# Side-chain changes in a minibinder against a Bacteroidota 3'-5' exonuclease

The target is a 3'-5' exonuclease from Bacteroidota, possibly a single domain of the enzyme.

Target sequence: MKTLTSEQQVLFDTETAGLAHGYYNVSDEFLRTQGFEMVRYHELANLRGDEAELEVYEDGKGLKIVKLCVTQVTASEGDLLHISCYFTPELLPLIEKEISKYTDQ

The binder is a miniprotein of 92 residues.

Starting design: MTRREQAYADARNLHFLATRFVPQVKRELGIRAAIWVFIRIWKDLDAPFEVQLVDEQGRVASFFVPDAANPDEAELRREIRRALLELRRMAQ

Here is the predicted structure of the unmutated complex.
């Protein structure tokens, strides 16, 4: 996150500590069916007016998923949306399985 | 739900679909580089959304999705394949 303040960077680092990062996005249905609930939500704003949100999900059994949702607000052409997923490394096989359900359509 | 709120919901869903297809197509093409997905939501909400694929060097290949509310998944997958091949050519 290249535009966070120092305080926001500490918050981001704290929430994502020990998590793997993937370019995977998971659905709200996946989160619900795997027993994850949103336990924290952080609204971050950078100095340029871009908006970032951390949605923190926990299953109550030690597993964690954090979605970083960034909307880059431009003056001229509109917004660019990006979502990143950080997760407890143990979840990688489950996330890859969820993604592969739709392989070879 | 406002038009703007619906557009962001559509963009989040499109981002989900693209991030599901990109790894599959990367595997088919033998591409190992990380690829980021961005969705452009224009100020003109009637304009088609743009999907941008960005590599680790900041190179961009993109395409438009005519109906983000009801994306054609087969076409989306084909466009992702085309864009990934374009990025690979740029990297050479």
């Amino acid at each position: 996150m290249k535009t966070l303040t120092s305080e926001q960077q500490v918050l981001f680092d704290t929430e994502t500590a020990g998590l793997a990062h993937g370019y995977y996005n998971v659905s709200d249905e996946f989160l619900r069916t795997q027993g994850f609930e949103m336990v924290r939500y952080h609204e971050l704003a950078n100095l340029r007016g871009d908006e970032a949100e951390l949605e923190v999900y926990e299953d109550g059994k030690g597993l964690k998923i954090v979605k970083l949702c960034v909307t880059q607000v431009t003056a001229s052409e509109g917004d660019l949306l990006h979502i990143s997923c950080y997760f407890t490394p143990e979840l990688l096989p489950l996330i890859e399985k969820e993604i592969s359900k739709y392989t070879d359509q | 739900m406002t038009r703007r709120e619906q557009a962001y919901a559509d963009a989040r869903n499109l981002h989900f679909l693209a991030t599901r297809f990109v790894p599959q197509v990367k595997r088919e093409l033998g591409i190992r580089a990380a690829i980021w997905v961005f969705i452009r939501i224009w100020k003109d909400l009637d304009a088609p959304f743009e999907v941008q694929l960005v590599d680790e060097q900041g190179r961009v290949a993109s395409f438009f999705v005519p109906d983000a509310a009801n994306p054609d998944e087969a076409e989306l997958r084909r466009e992702i394949r085309r864009a990934l091949l374009e990025l690979r050519r740029m990297a050479q």

The site centers on the target strand running from D79 to I83. Around it lie the loop from T74 to G78, the stretch from Y23 to S27, and a helix end and loop spanning E98 to T103. The binder faces this surface mainly with its first helix and first strand.

All structures and binding effects described here come from computation, and none has been measured. Each candidate makes one change to the current lead, the best design so far, which at first is the starting design.

## Y to F at position 8

Y to F at position 8, in the binder's first helix, is predicted to be tolerated. Phenylalanine still rests against target T71 and D79 but lacks the tyrosine's hydrogen bond to D79, which suggests that this bond adds little. A tie leaves the current lead in place.

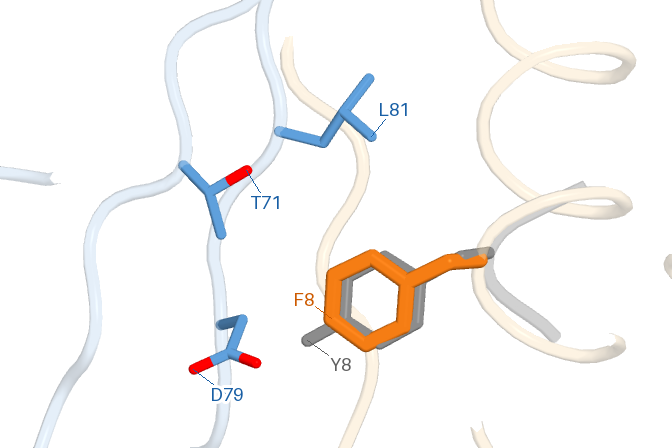
Y to F at position 8, with the old side chain gray, the new one orange, and target T71, D79 and L81 blue. The close-ups each come from a single predicted structure, whose polar contacts are dashed; the description keeps to bonds found in a majority of the models.

## Y to H at position 8

Predicted affinity holds steady with Y to H at position 8. Histidine keeps the packing against target T71 and D79 and the hydrogen bond to D79, while binder H15 gains contact with target L81. Several flat rings apparently serve here, and tyrosine stays.

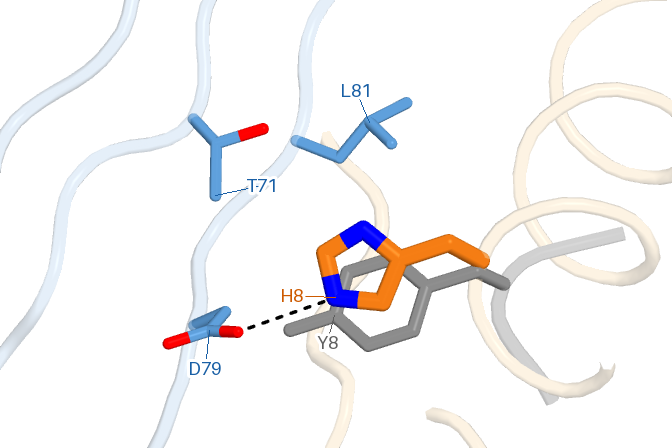
Y to H at position 8, beside target T71, D79 and L81.

## I to M at position 35

I to M at position 35 leaves predicted affinity about the same. Neither side chain makes a consistent target contact from this binder loop. Binder H15 gains a hydrogen bond to target N25 and contact with L81, without evident benefit, and the change is not kept.

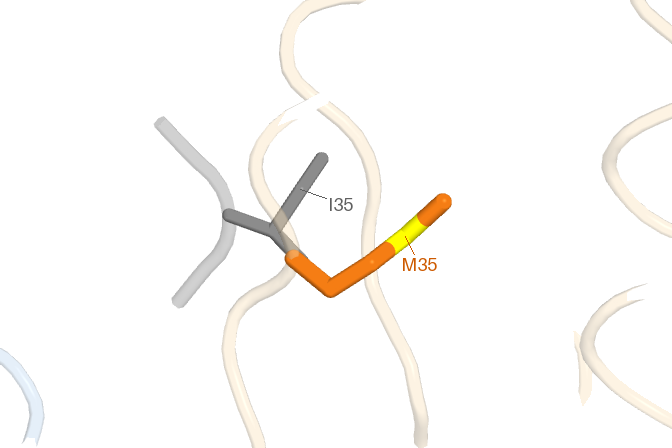
I to M at position 35, with no target residue near enough to draw.

## I to K at position 39

Predicted affinity falls sharply with I to K at position 39. In the current lead, this first-strand residue forms a backbone hydrogen bond with target L81, whereas the candidate cannot be placed reliably on the target. Lysine has the same backbone groups, so the likely trouble is a charge where the paired strands need nonpolar support.

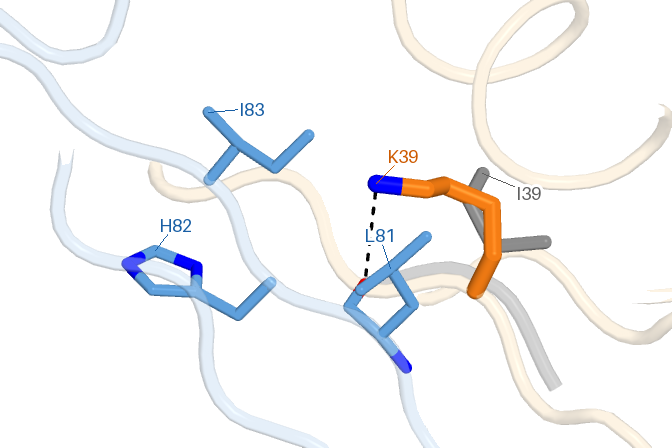
I to K at position 39, near target L81, H82 and I83.

## K to S at position 43

K to S at position 43, in a binder loop, is predicted to be neutral. Lysine's hydrogen bond to the target A75 backbone disappears, and serine only grazes G78. New contacts from binder R40 to the target E77 backbone and from binder H15 to target L81 may compensate. Lysine remains.

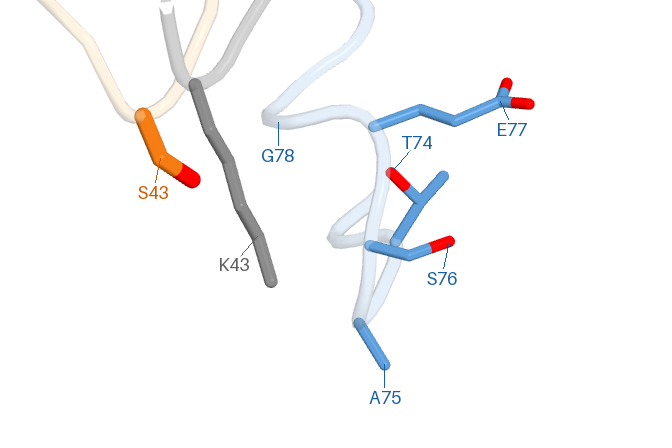
K to S at position 43, alongside the target loop from T74 to G78.

## R to V at position 40

R to V at position 40 is predicted to be damaging. Arginine extends from the binder's first strand to lie against target L80, and with valine no dependable binding arrangement emerges. Valine generally suits strands, so lost reach or lost charge is the more plausible cause.

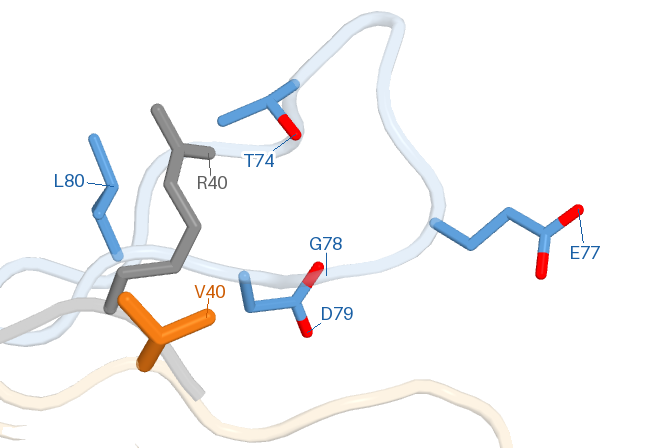
R to V at position 40, near target E77, D79 and L80.

## R to N at position 12

With R to N at position 12, predicted affinity falls. The arginine, on the first helix, forms a salt bridge with target E55 and leans on I83, despite the like charge of nearby K67. The candidate's placement is uncertain, but a short, neutral amide probably cannot fill either role.

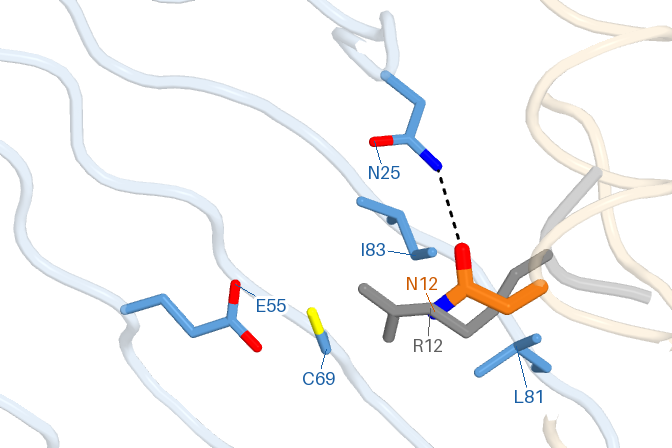
R to N at position 12, among target N25, E55, L81 and I83.

## W to E at position 36

Predicted affinity rises with W to E at position 36, and this candidate becomes the current lead. Both side chains reach from the first strand to target Y23, and binder H15 gains a hydrogen bond to target N25. That bond also appeared with methionine at position 35, to no advantage, so the contacts leave the gain largely unexplained. A smaller, polar residue may simply sit more comfortably here.

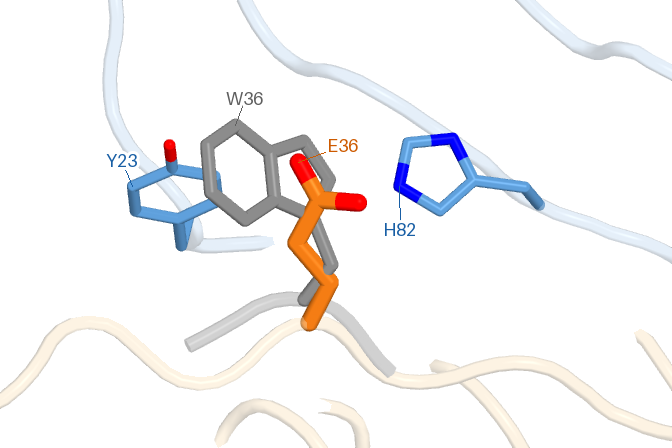
W to E at position 36, beside target Y23 and H82.

## T to K at position 19

T to K at position 19, in the first helix, is predicted to be damaging. Threonine only skims target Y23, Y24 and N25. Lysine settles against Y23, and binder E36 gains a hydrogen bond to target H82. Added contacts need not help: the cost of partly shielding lysine's charge from water may outweigh them.

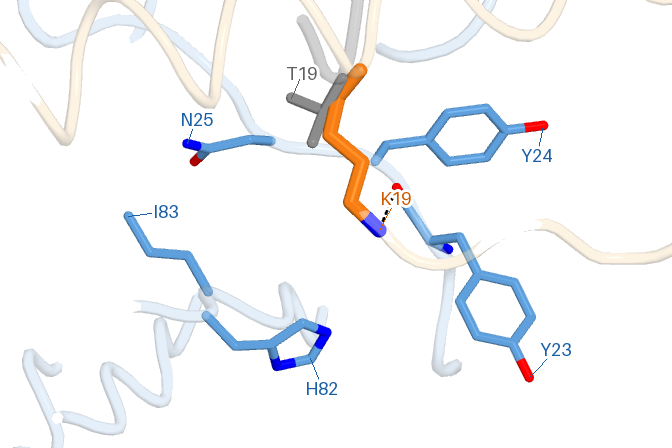
T to K at position 19, near target Y23, Y24, N25 and H82.

## R to N at position 40

R to N at position 40 lowers predicted affinity. In the current lead, arginine lies along target E77 and L80 and forms a salt bridge with E77. Asparagine retains only the L80 contact. Together with the valine result, this points to a preference for a long, positive side chain.

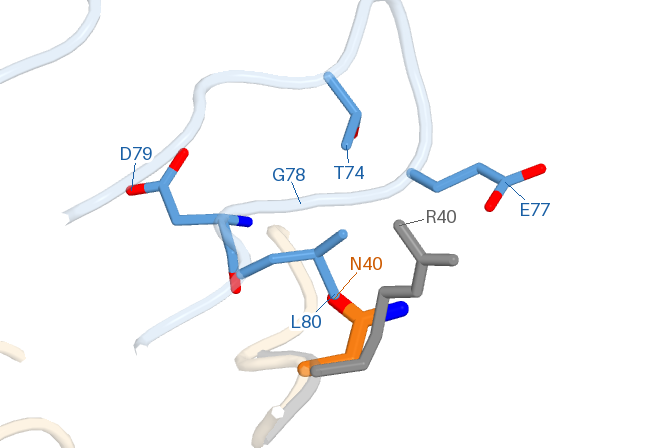
R to N at position 40, with target E77, G78 and L80.

## R to T at position 12

A large drop in predicted affinity follows R to T at position 12. Arginine pairs with target E55 and covers I83, while the threonine candidate yields no trustworthy model of the complex. Like asparagine, threonine lacks length and charge, and its branching next to the backbone may also unsettle the helix.

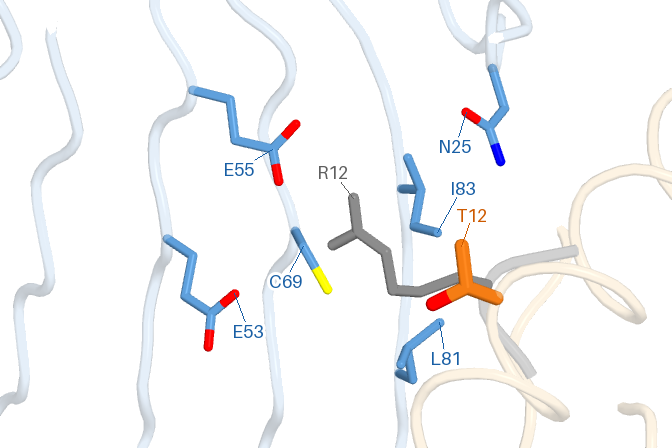
R to T at position 12, near target E53, E55 and I83.

## Q to I at position 52

Q to I at position 52, on the binder's second strand, is predicted to be tolerated. Either residue merely brushes target L80, so extra hydrophobic surface seems to find little to cover. Binder H15 trades its hydrogen bond to target N25 for contact with L81, and the current lead stands.

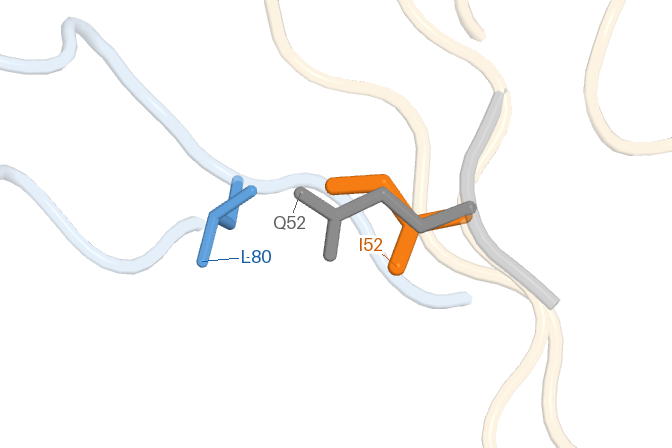
Q to I at position 52, next to target L80.

## I to K at position 35

I to K at position 35 is predicted to be severely damaging. Isoleucine makes only glancing contact with target Y23, and the candidate has no well-defined bound position, so contacts do not explain the loss. Since methionine was tolerated in the starting design, the binder loop may need a nonpolar residue to hold its own shape.

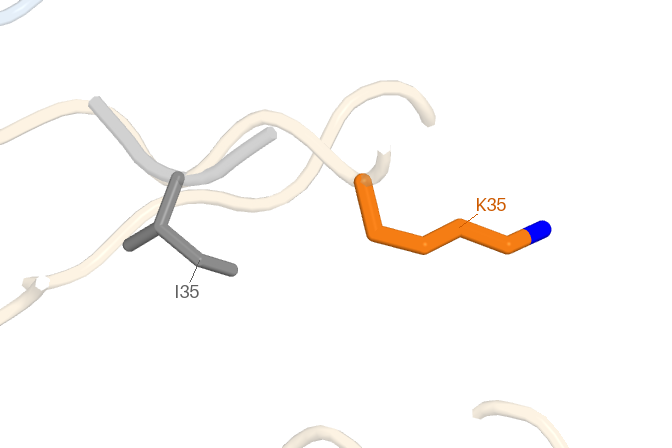
I to K at position 35, overlaid on the earlier design's pose, with no target residue near enough to draw.

## P to H at position 23

P to H at position 23 is predicted to be advantageous, and it joins E36 in the current lead. Proline touches target Y24, whereas histidine meets I99. Binder T19 now rests on target Y24, while binder R20 loses contact with target Y102. Proline cannot donate a helical backbone hydrogen bond, so the gain may reflect a more regular first helix as well as new packing.

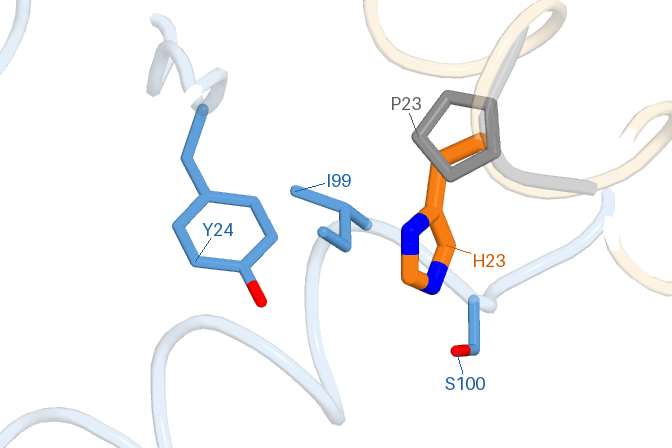
P to H at position 23, among target Y24, I99 and S100.

## K to Y at position 43

Predicted affinity is essentially unchanged by K to Y at position 43. The hydrogen bond to the target backbone shifts from A75 to T74, and the ring lies against S76 and G78. With serine also tolerated, this loop position appears permissive. The current lead keeps lysine.

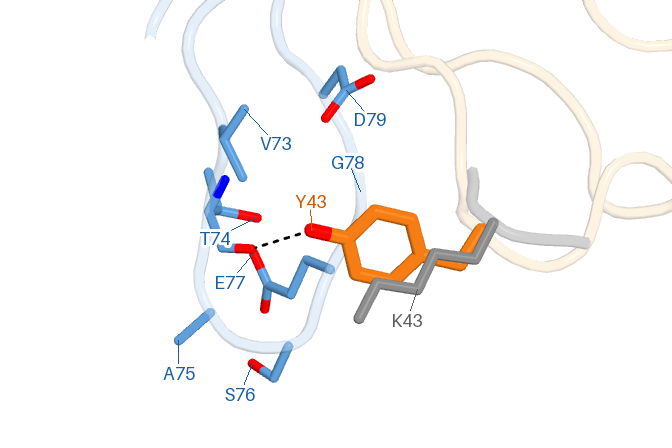
K to Y at position 43, along target residues V73 to D79.

## R to N at position 20

R to N at position 20, in the first helix, is predicted to be tolerated but is not carried forward. The salt bridge to target E98 goes, while contact with I99 persists. Binder F16 now reaches target Y102, and binder Q24 reaches target I99 and T103, which may offset the loss.

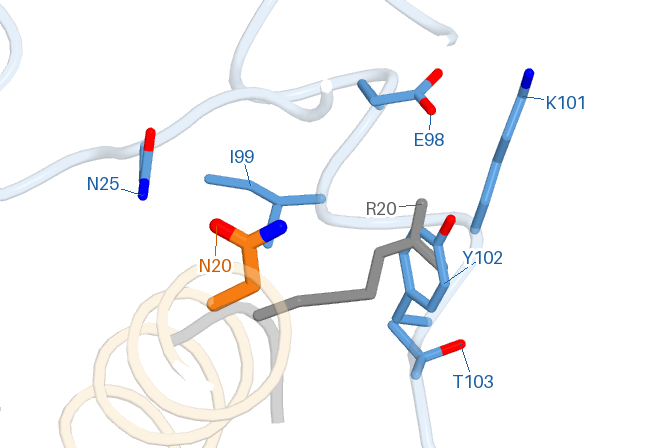
R to N at position 20, near target E98, I99, Y102 and T103.

## R to H at position 77

With R to H at position 77, predicted affinity stays level. Arginine, on the binder's second helix, lies against target Y102, which histidine scarcely reaches. That contact seems to contribute little, and the current lead is unchanged.

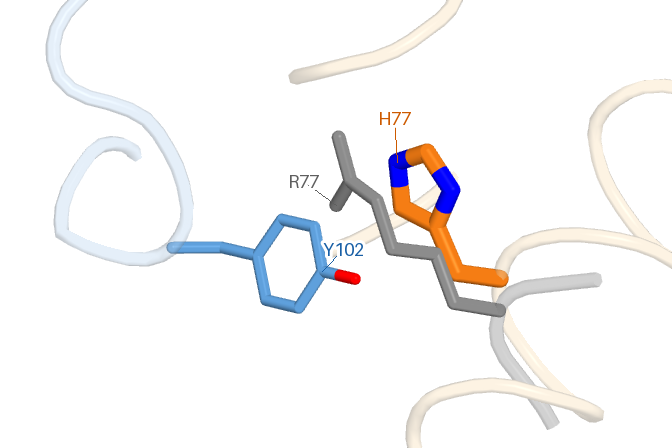
R to H at position 77, beside target Y102.

## R to K at position 4

R to K at position 4 has no clear effect on predicted affinity. Arginine forms a salt bridge with target D79, while lysine keeps the charge but hardly makes contact. Near the start of the first helix, this ion pair may be too exposed to water to matter much. Arginine stays.

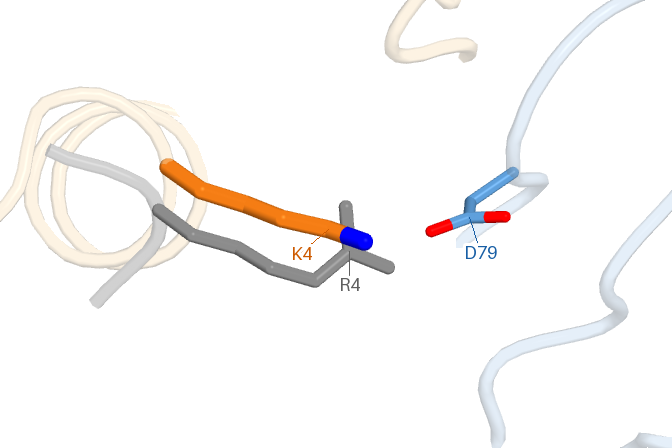
R to K at position 4, next to target D79.

## F to L at position 16

Predicted affinity rises sharply with F to L at position 16, and the change is kept. Both residues sit against target N25, V26 and S27. Elsewhere, binder H15 gains contact with target L81 and H82, and binder H23 forms a hydrogen bond to the target Y23 backbone. The smaller leucine plausibly lets the first helix seat more closely.

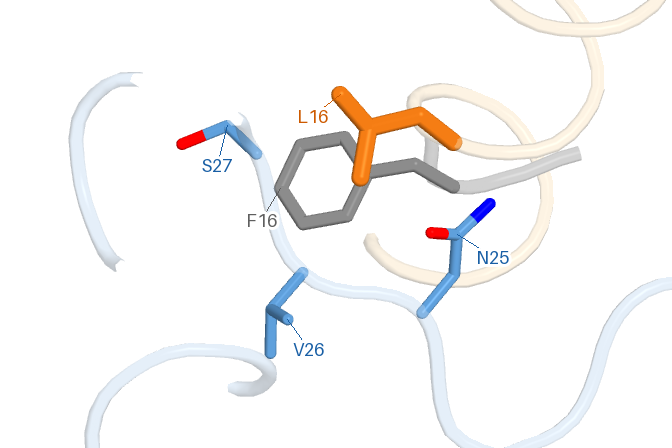
F to L at position 16, against target N25, V26 and S27.

## The resulting design

The best design overall combines W to E at position 36, P to H at position 23 and F to L at position 16. Its predicted affinity is far above that of the start, and its interface is modelled with confidence.

Final sequence: MTRREQAYADARNLHLLATRFVHQVKRELGIRAAIEVFIRIWKDLDAPFEVQLVDEQGRVASFFVPDAANPDEAELRREIRRALLELRRMAQ

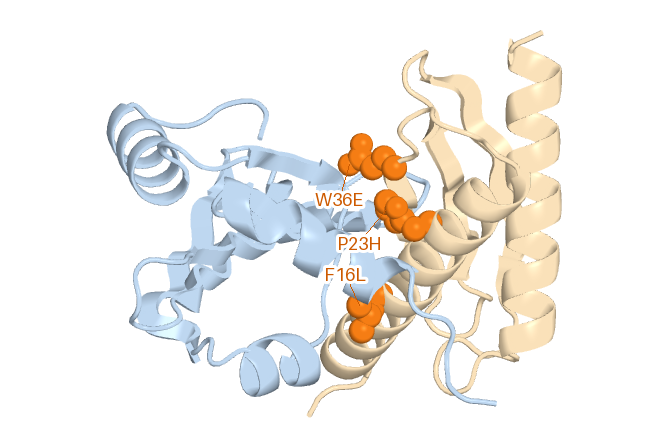
The whole final complex, with the target pale blue, the binder pale orange, and side chains that differ from the start as orange spheres.

## What this target wants from a binder

The predictions favor a strand that pairs with the target's, binder I39 and I41 bonding through the backbone to target L81 and D79, with a helix seated alongside. They favor long, positive side chains at binder positions 12 and 40, where arginine combines a salt bridge (target E55 or E77) with nonpolar packing (target I83 or L80). Leucine is preferred to phenylalanine at binder position 16, histidine to proline at 23, and glutamate to tryptophan at 36.

Binder position 8 accepts each ring tried, and positions 4, 20, 43, 52 and 77 tolerate the replacements made, even where a salt bridge is lost. The changes to avoid, by these predictions, are short, neutral residues at 12 and 40, lysine in place of threonine at 19, and lysine at 35 or 39, where nonpolar side chains appear to be needed.